User: One phenylalanine stands out on a helix of this NAD(P)-dependent oxidoreductase from Staphylococcus, with a 63-residue minibinder gathered around it.

The target sequence is: MGFSTQLSEFLFAFILDDYKQLKEVYKEQEQQVYNSKRTTQSIENQVILFLGTGVIAKRAAQVAKVFGMKTIGINTSGRKVDQFDQTFLLRERATIYQEADIIVNLLPETKETYHLLTSEDFKAMNAHTLFINIGRGTITKEDTIVSALKNKWIRKAYLDVFEKEPLNDNSELYDIDNVYLTSHITGNGENNKSKATDIFINNLKSFLNKKPLIENLVDIDKGY

The starting binder is: SEMEREVAEGKEFLEGLAEFADYPGLADSNPLVKKLMPLIHQAIAAKSPQEFERLLNQMRALL

How do they fit together?

Advisor: That residue is the target's F200, surrounded by binder L17, F20, A21, L26, V33, M37 and I40. The greasy patch continues along target L204, F207 and L208, while binder E19 and D22 reach a more polar region near target V55 and R136. All structures and outcomes here are computed; none is measured. Each variant is compared with the current lead, initially the starting binder.

User: What does P24V+I40F do to the binder?

Advisor: P24V+I40F leaves predicted binding about the same. V24 trades the proline's contacts with target F3 and K193 for A196 and Y224, while F40 keeps F200 and adds L204. These hydrophobic exchanges bring no net gain, so the starting binder stays.

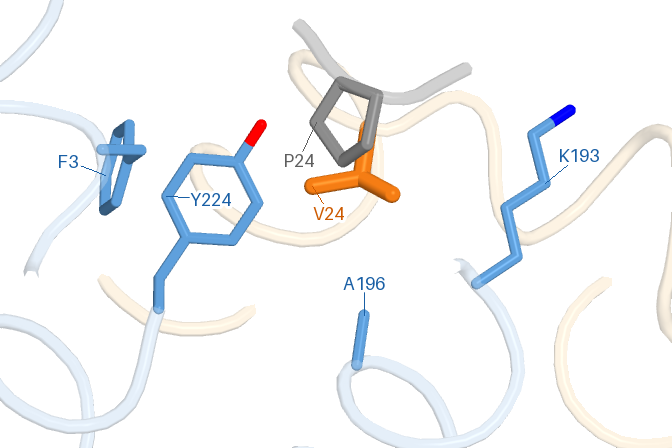
P24V with target F3, K193, A196 and Y224, showing the old side chain in gray, the new in orange and target residues in blue. In every panel, a dashed line is a polar contact in that particular model; the discussion ignores those that don't recur across predictions.

User: How about E9R+E12Q?

Advisor: Computed binding is essentially unchanged, and the pair is not kept. Position 9 has no lasting target contact either way. Q12 gives up the glutamate's salt bridge to target K58 and its packing against R79, suggesting that these are dispensable.

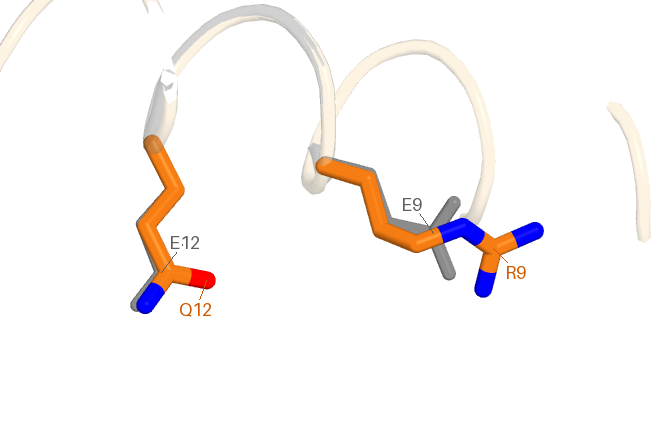
E9R+E12Q, with the old binder overlaid on the new pose and no target residue near enough to draw.

User: And A21D+N30I?

Advisor: This variant is predicted to bind worse, and it cannot be placed reliably on the target. A21 lies against target F200, where a charge would plausibly be unwelcome. N30 only grazes T197, but its replacement may contribute too.

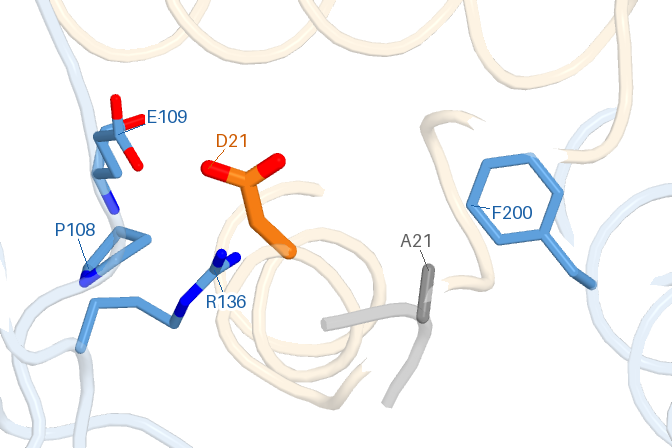
A21D, overlaid on the earlier pose, with target P108, E109, R136 and F200.

User: What happens with E15S+P24Y?

Advisor: It comes out far ahead in the prediction and becomes the current lead. S15 loses the salt bridge to target R79 and just brushes V55. Y24 lies against K193 and A196 and hydrogen-bonds to N188 and the G187 backbone, bonds a valine side chain cannot offer. Neighboring binder Y23, previously against target L7, I134 and G135, now contacts F3 and hydrogen-bonds to D160, H184, T186 and G187. A ring with a polar tip seems suited to this loop, though the credit belongs to the pair.

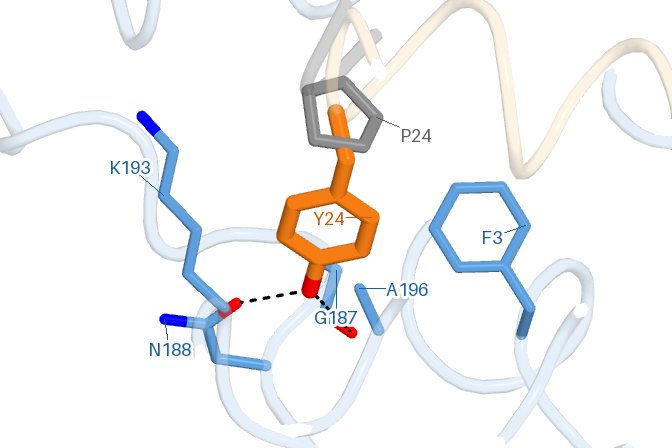
P24Y with target F3, G187, N188, K193 and A196, the old binder overlaid on the new pose.

User: Where does G16M+D22F land?

Advisor: Computed binding goes down sharply. M16 adds packing on target M1 and V55. F22 still touches R136, but loses the aspartate's salt bridge to it, along with hydrogen bonds to R136 and the E109 backbone. Binder Y23 also loses its bonds to D160 and H184. Greasy contact probably cannot replace this polar network.

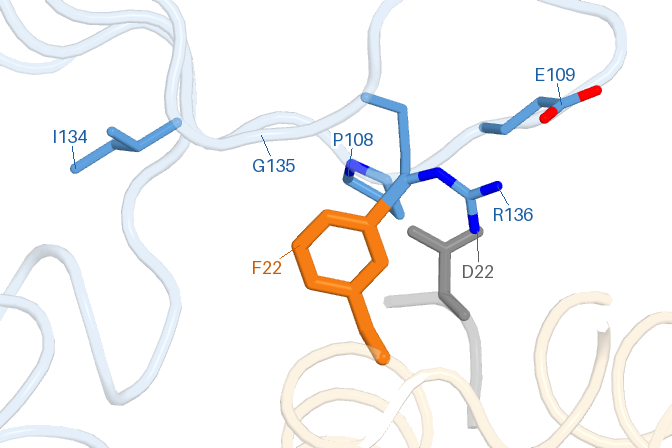
D22F with target P108, E109 and R136.

User: What about E19R+G25N?

Advisor: The predicted effect is strongly negative. E19 nestles against target G54, V55 and I56, hydrogen-bonding to the backbone of the latter two, while R19 finds no stable partner. Exposed backbone NH groups at the start of a helix generally welcome a carboxylate, which may explain the loss. Position 25 merely shifts from grazing R136 to grazing K193.

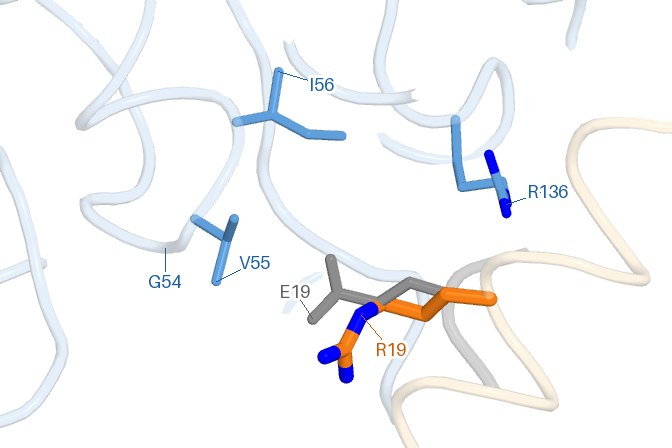
E19R with target G54, V55, I56 and R136.

User: And E19R+Y23Q?

Advisor: That pair falls far behind in the prediction. Neither new residue holds on to the target, so E19's backbone bonds vanish along with Y23's network. Glutamine can hydrogen-bond, but presumably lacks the reach and flat surface that fit tyrosine against target F3, H184 and G187.

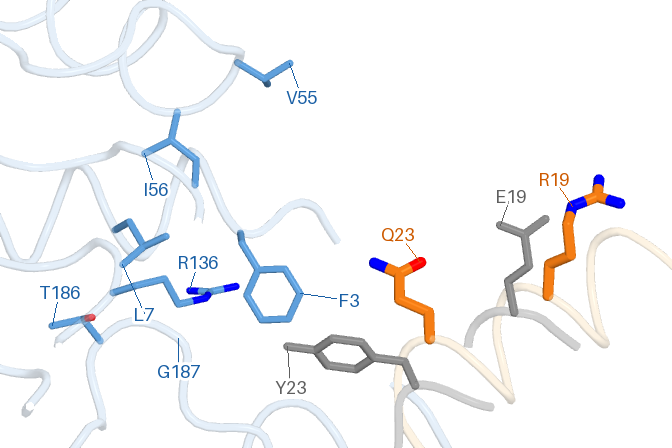
E19R+Y23Q with target F3, V55, I56, T186 and G187.

User: How does E19V+Y23D fare?

Advisor: It is computed to be highly unfavorable. V19 has no side-chain acceptor for the target backbone and loses contact. D23 forms a salt bridge with target R136, but abandons the tyrosine's partners, while binder D22 loses its backbone bond to that arginine. The new charge pair appears to be poor compensation.

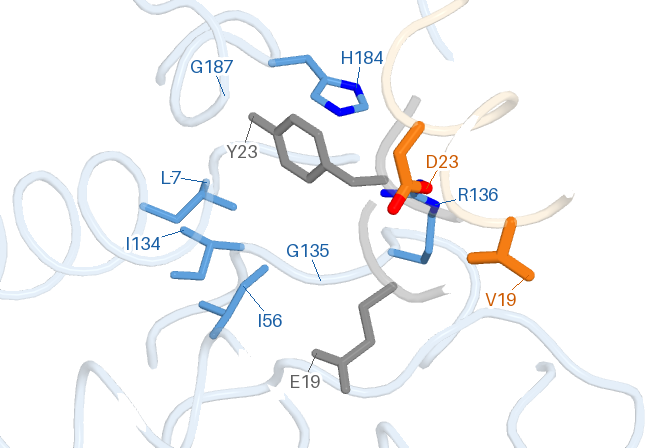
E19V+Y23D with target I56, R136, H184 and G187.

User: What comes of G16F+M59Y?

Advisor: Predicted binding holds about level, so the current lead stays. F16 rests on target F3 and V55, which the glycine hardly reaches, and Y59 meets L208 as the methionine does. Room for a ring at 16 suggests that D22F is the likelier problem in G16M+D22F.

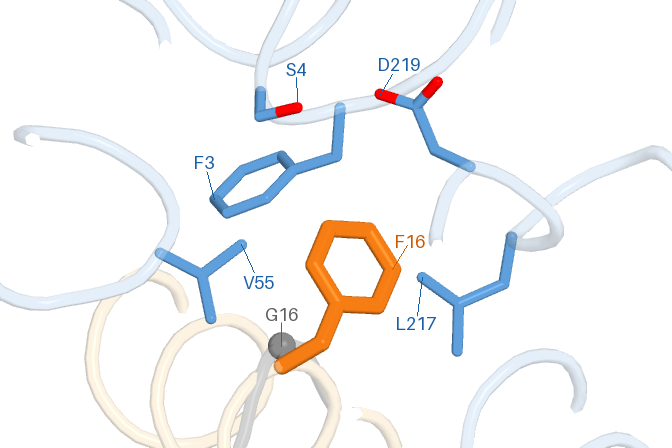
G16F with target F3, S4 and V55.

User: And E19R+Q50E?

Advisor: This one is predicted to bind much worse. The pose shifts, and R19 leaves target V55 and I56 for a salt bridge with D221. E50 loses the glutamine's faint touch on L217. Three different pairings containing E19R now do badly, pointing toward that shared substitution.

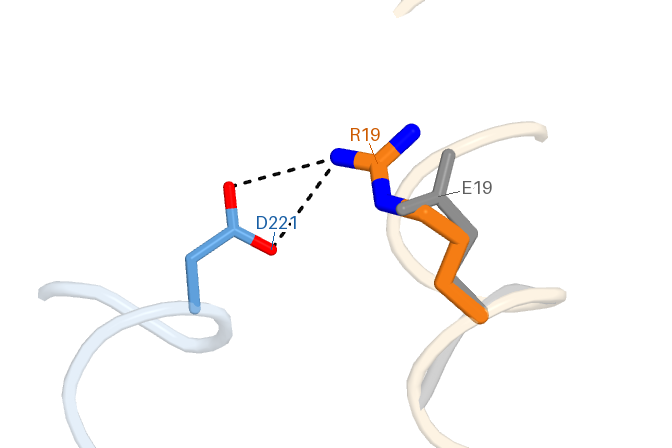
E19R with target D221, the old binder overlaid on the new pose.

User: What does M3E+Y23K do?

Advisor: Computed binding drops steeply. E3 loses the methionine's packing on target L217. K23 lies against R136, another positive side chain, instead of bonding to D160 and T186. The binder shifts and its E19 slips off G54, consistent with Y23 helping to position the helix, although M3E may share the blame.

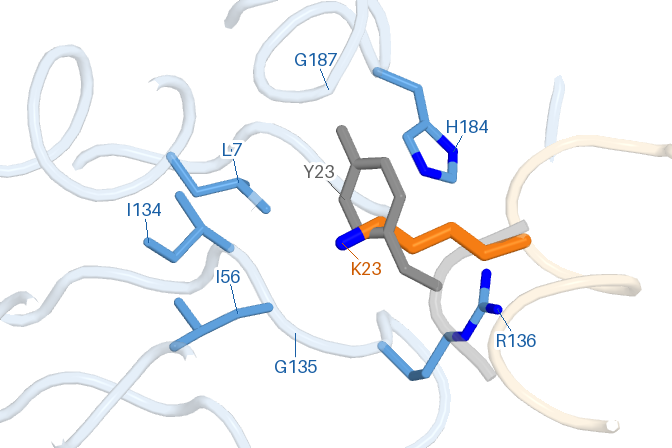
Y23K with target R136, H184 and G187.

User: How about N30D+K34R?

Advisor: The predicted effect is positive, and this becomes the current lead, retaining E15S+P24Y. D30, in a binder loop, settles against target T197, which the asparagine only skims. Position 34 has no persistent target contact before or after. So small a change in contacts does not really explain the gain.

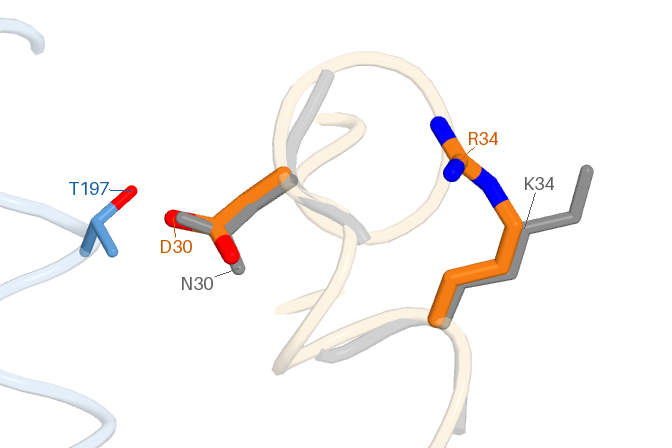
N30D+K34R with target T197.

User: What about F13N+L14F?

Advisor: It is predicted to bind far worse. N13 keeps target F207 but loses N203, while F14 adds L204 to the leucine's contact with F207. Farther along, binder Y23 loses bonds to D160, H184 and T186. Reshaping this hydrophobic pair may unsettle the whole helix.

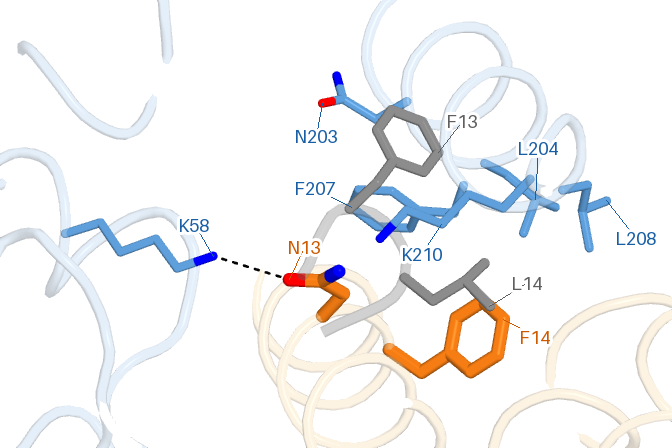
F13N+L14F with target N203, L204 and F207.

User: And L14R+E19P?

Advisor: The pair is computed to be very unfavorable, with no trustworthy pose to inspect. Arginine replaces a leucine that lies on target F207 with a charge. Proline removes the carboxylate that bonds to V55 and I56, and tends to break helices. Either could be responsible.

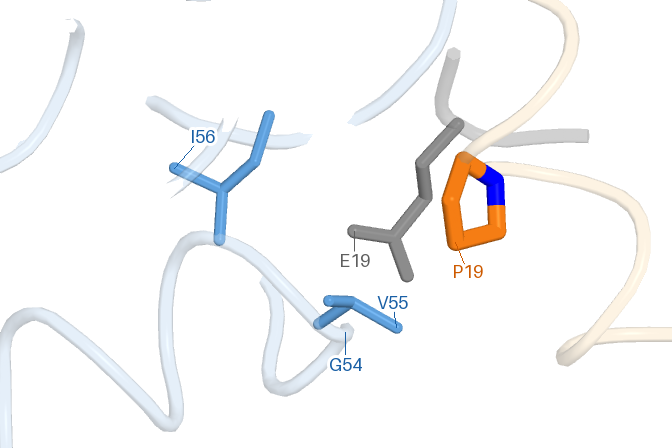
E19P with target G54, V55 and I56.

User: What happens with E19D+R60V?

Advisor: Computed binding goes down a long way. D19 keeps the charge but is one carbon shorter, and only brushes target V55, without the backbone bonds. V60 still touches L208 but loses the arginine's hydrogen bond to its backbone. Reach seems to matter at 19, though the two losses cannot be separated.

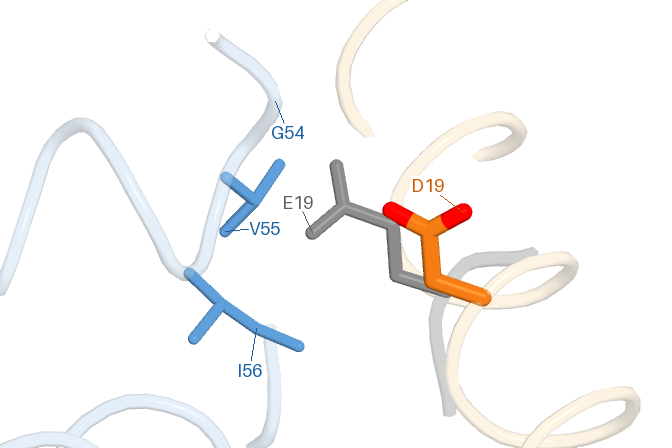
E19D with target G54, V55 and I56.

User: And E19W+Y23L?

Advisor: That variant comes out far behind in the prediction. In a shifted pose, W19 lies against target I56, L106 and G135, and L23 against H184 and G187. Neither keeps its predecessor's hydrogen bonds, and binder D22 loses its bond to E109. Filling this region with hydrophobic bulk is apparently not enough.

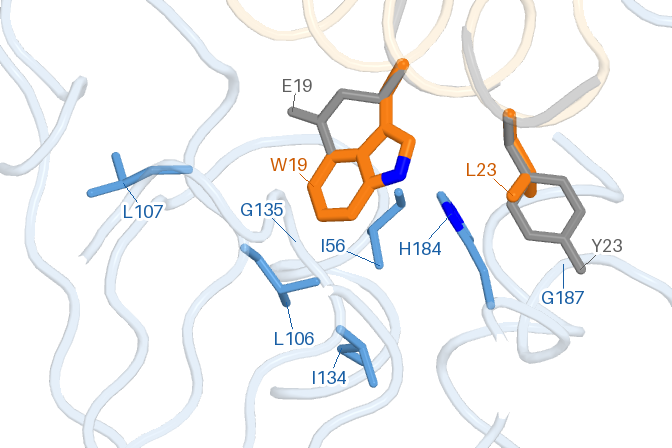
E19W+Y23L with target I56, L106, G135, H184 and G187, the old binder overlaid on the new pose.

User: Which design is best overall?

Advisor: The one carrying E15S+P24Y+N30D+K34R, which has a confidently modelled interface and is predicted to bind far better than the start.

Its sequence is: SEMEREVAEGKEFLSGLAEFADYYGLADSDPLVRKLMPLIHQAIAAKSPQEFERLLNQMRALL

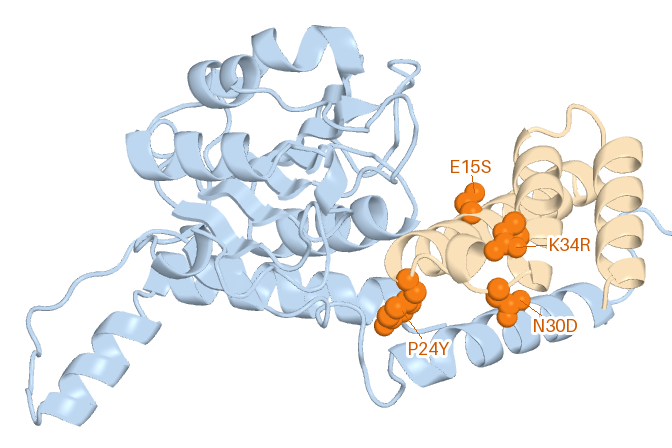
The final complex, with the target in pale blue, the binder in pale orange and side chains that differ from the start as orange spheres.

User: So what does this target want from a binder?

Advisor: The predictions favor a precise polar anchor beside a broad hydrophobic face. The anchor has glutamate at binder position 19 for the backbone of target V55 and I56, aspartate at 22 for R136, and tyrosines at 23 and 24 for D160 and the H184 to N188 loop. The face has binder F13, L14, L17, F20 and A21, backed by nonpolar residues from the other helices, covering target F200, L204, F207 and L208. The best design also has S15, D30 and R34, and keeps R60 bonded to the L208 backbone.

Substitutions come in pairs throughout, so these individual roles are inferences. Still, the predictions argue against shortening E19 or reversing its charge, trading the anchor's hydrogen bonds for bulk, and putting polar or charged residues into the hydrophobic face. Binder positions 9, 12, 16, 40 and 59 appear tolerant, but the substitutions there bring no computed gain.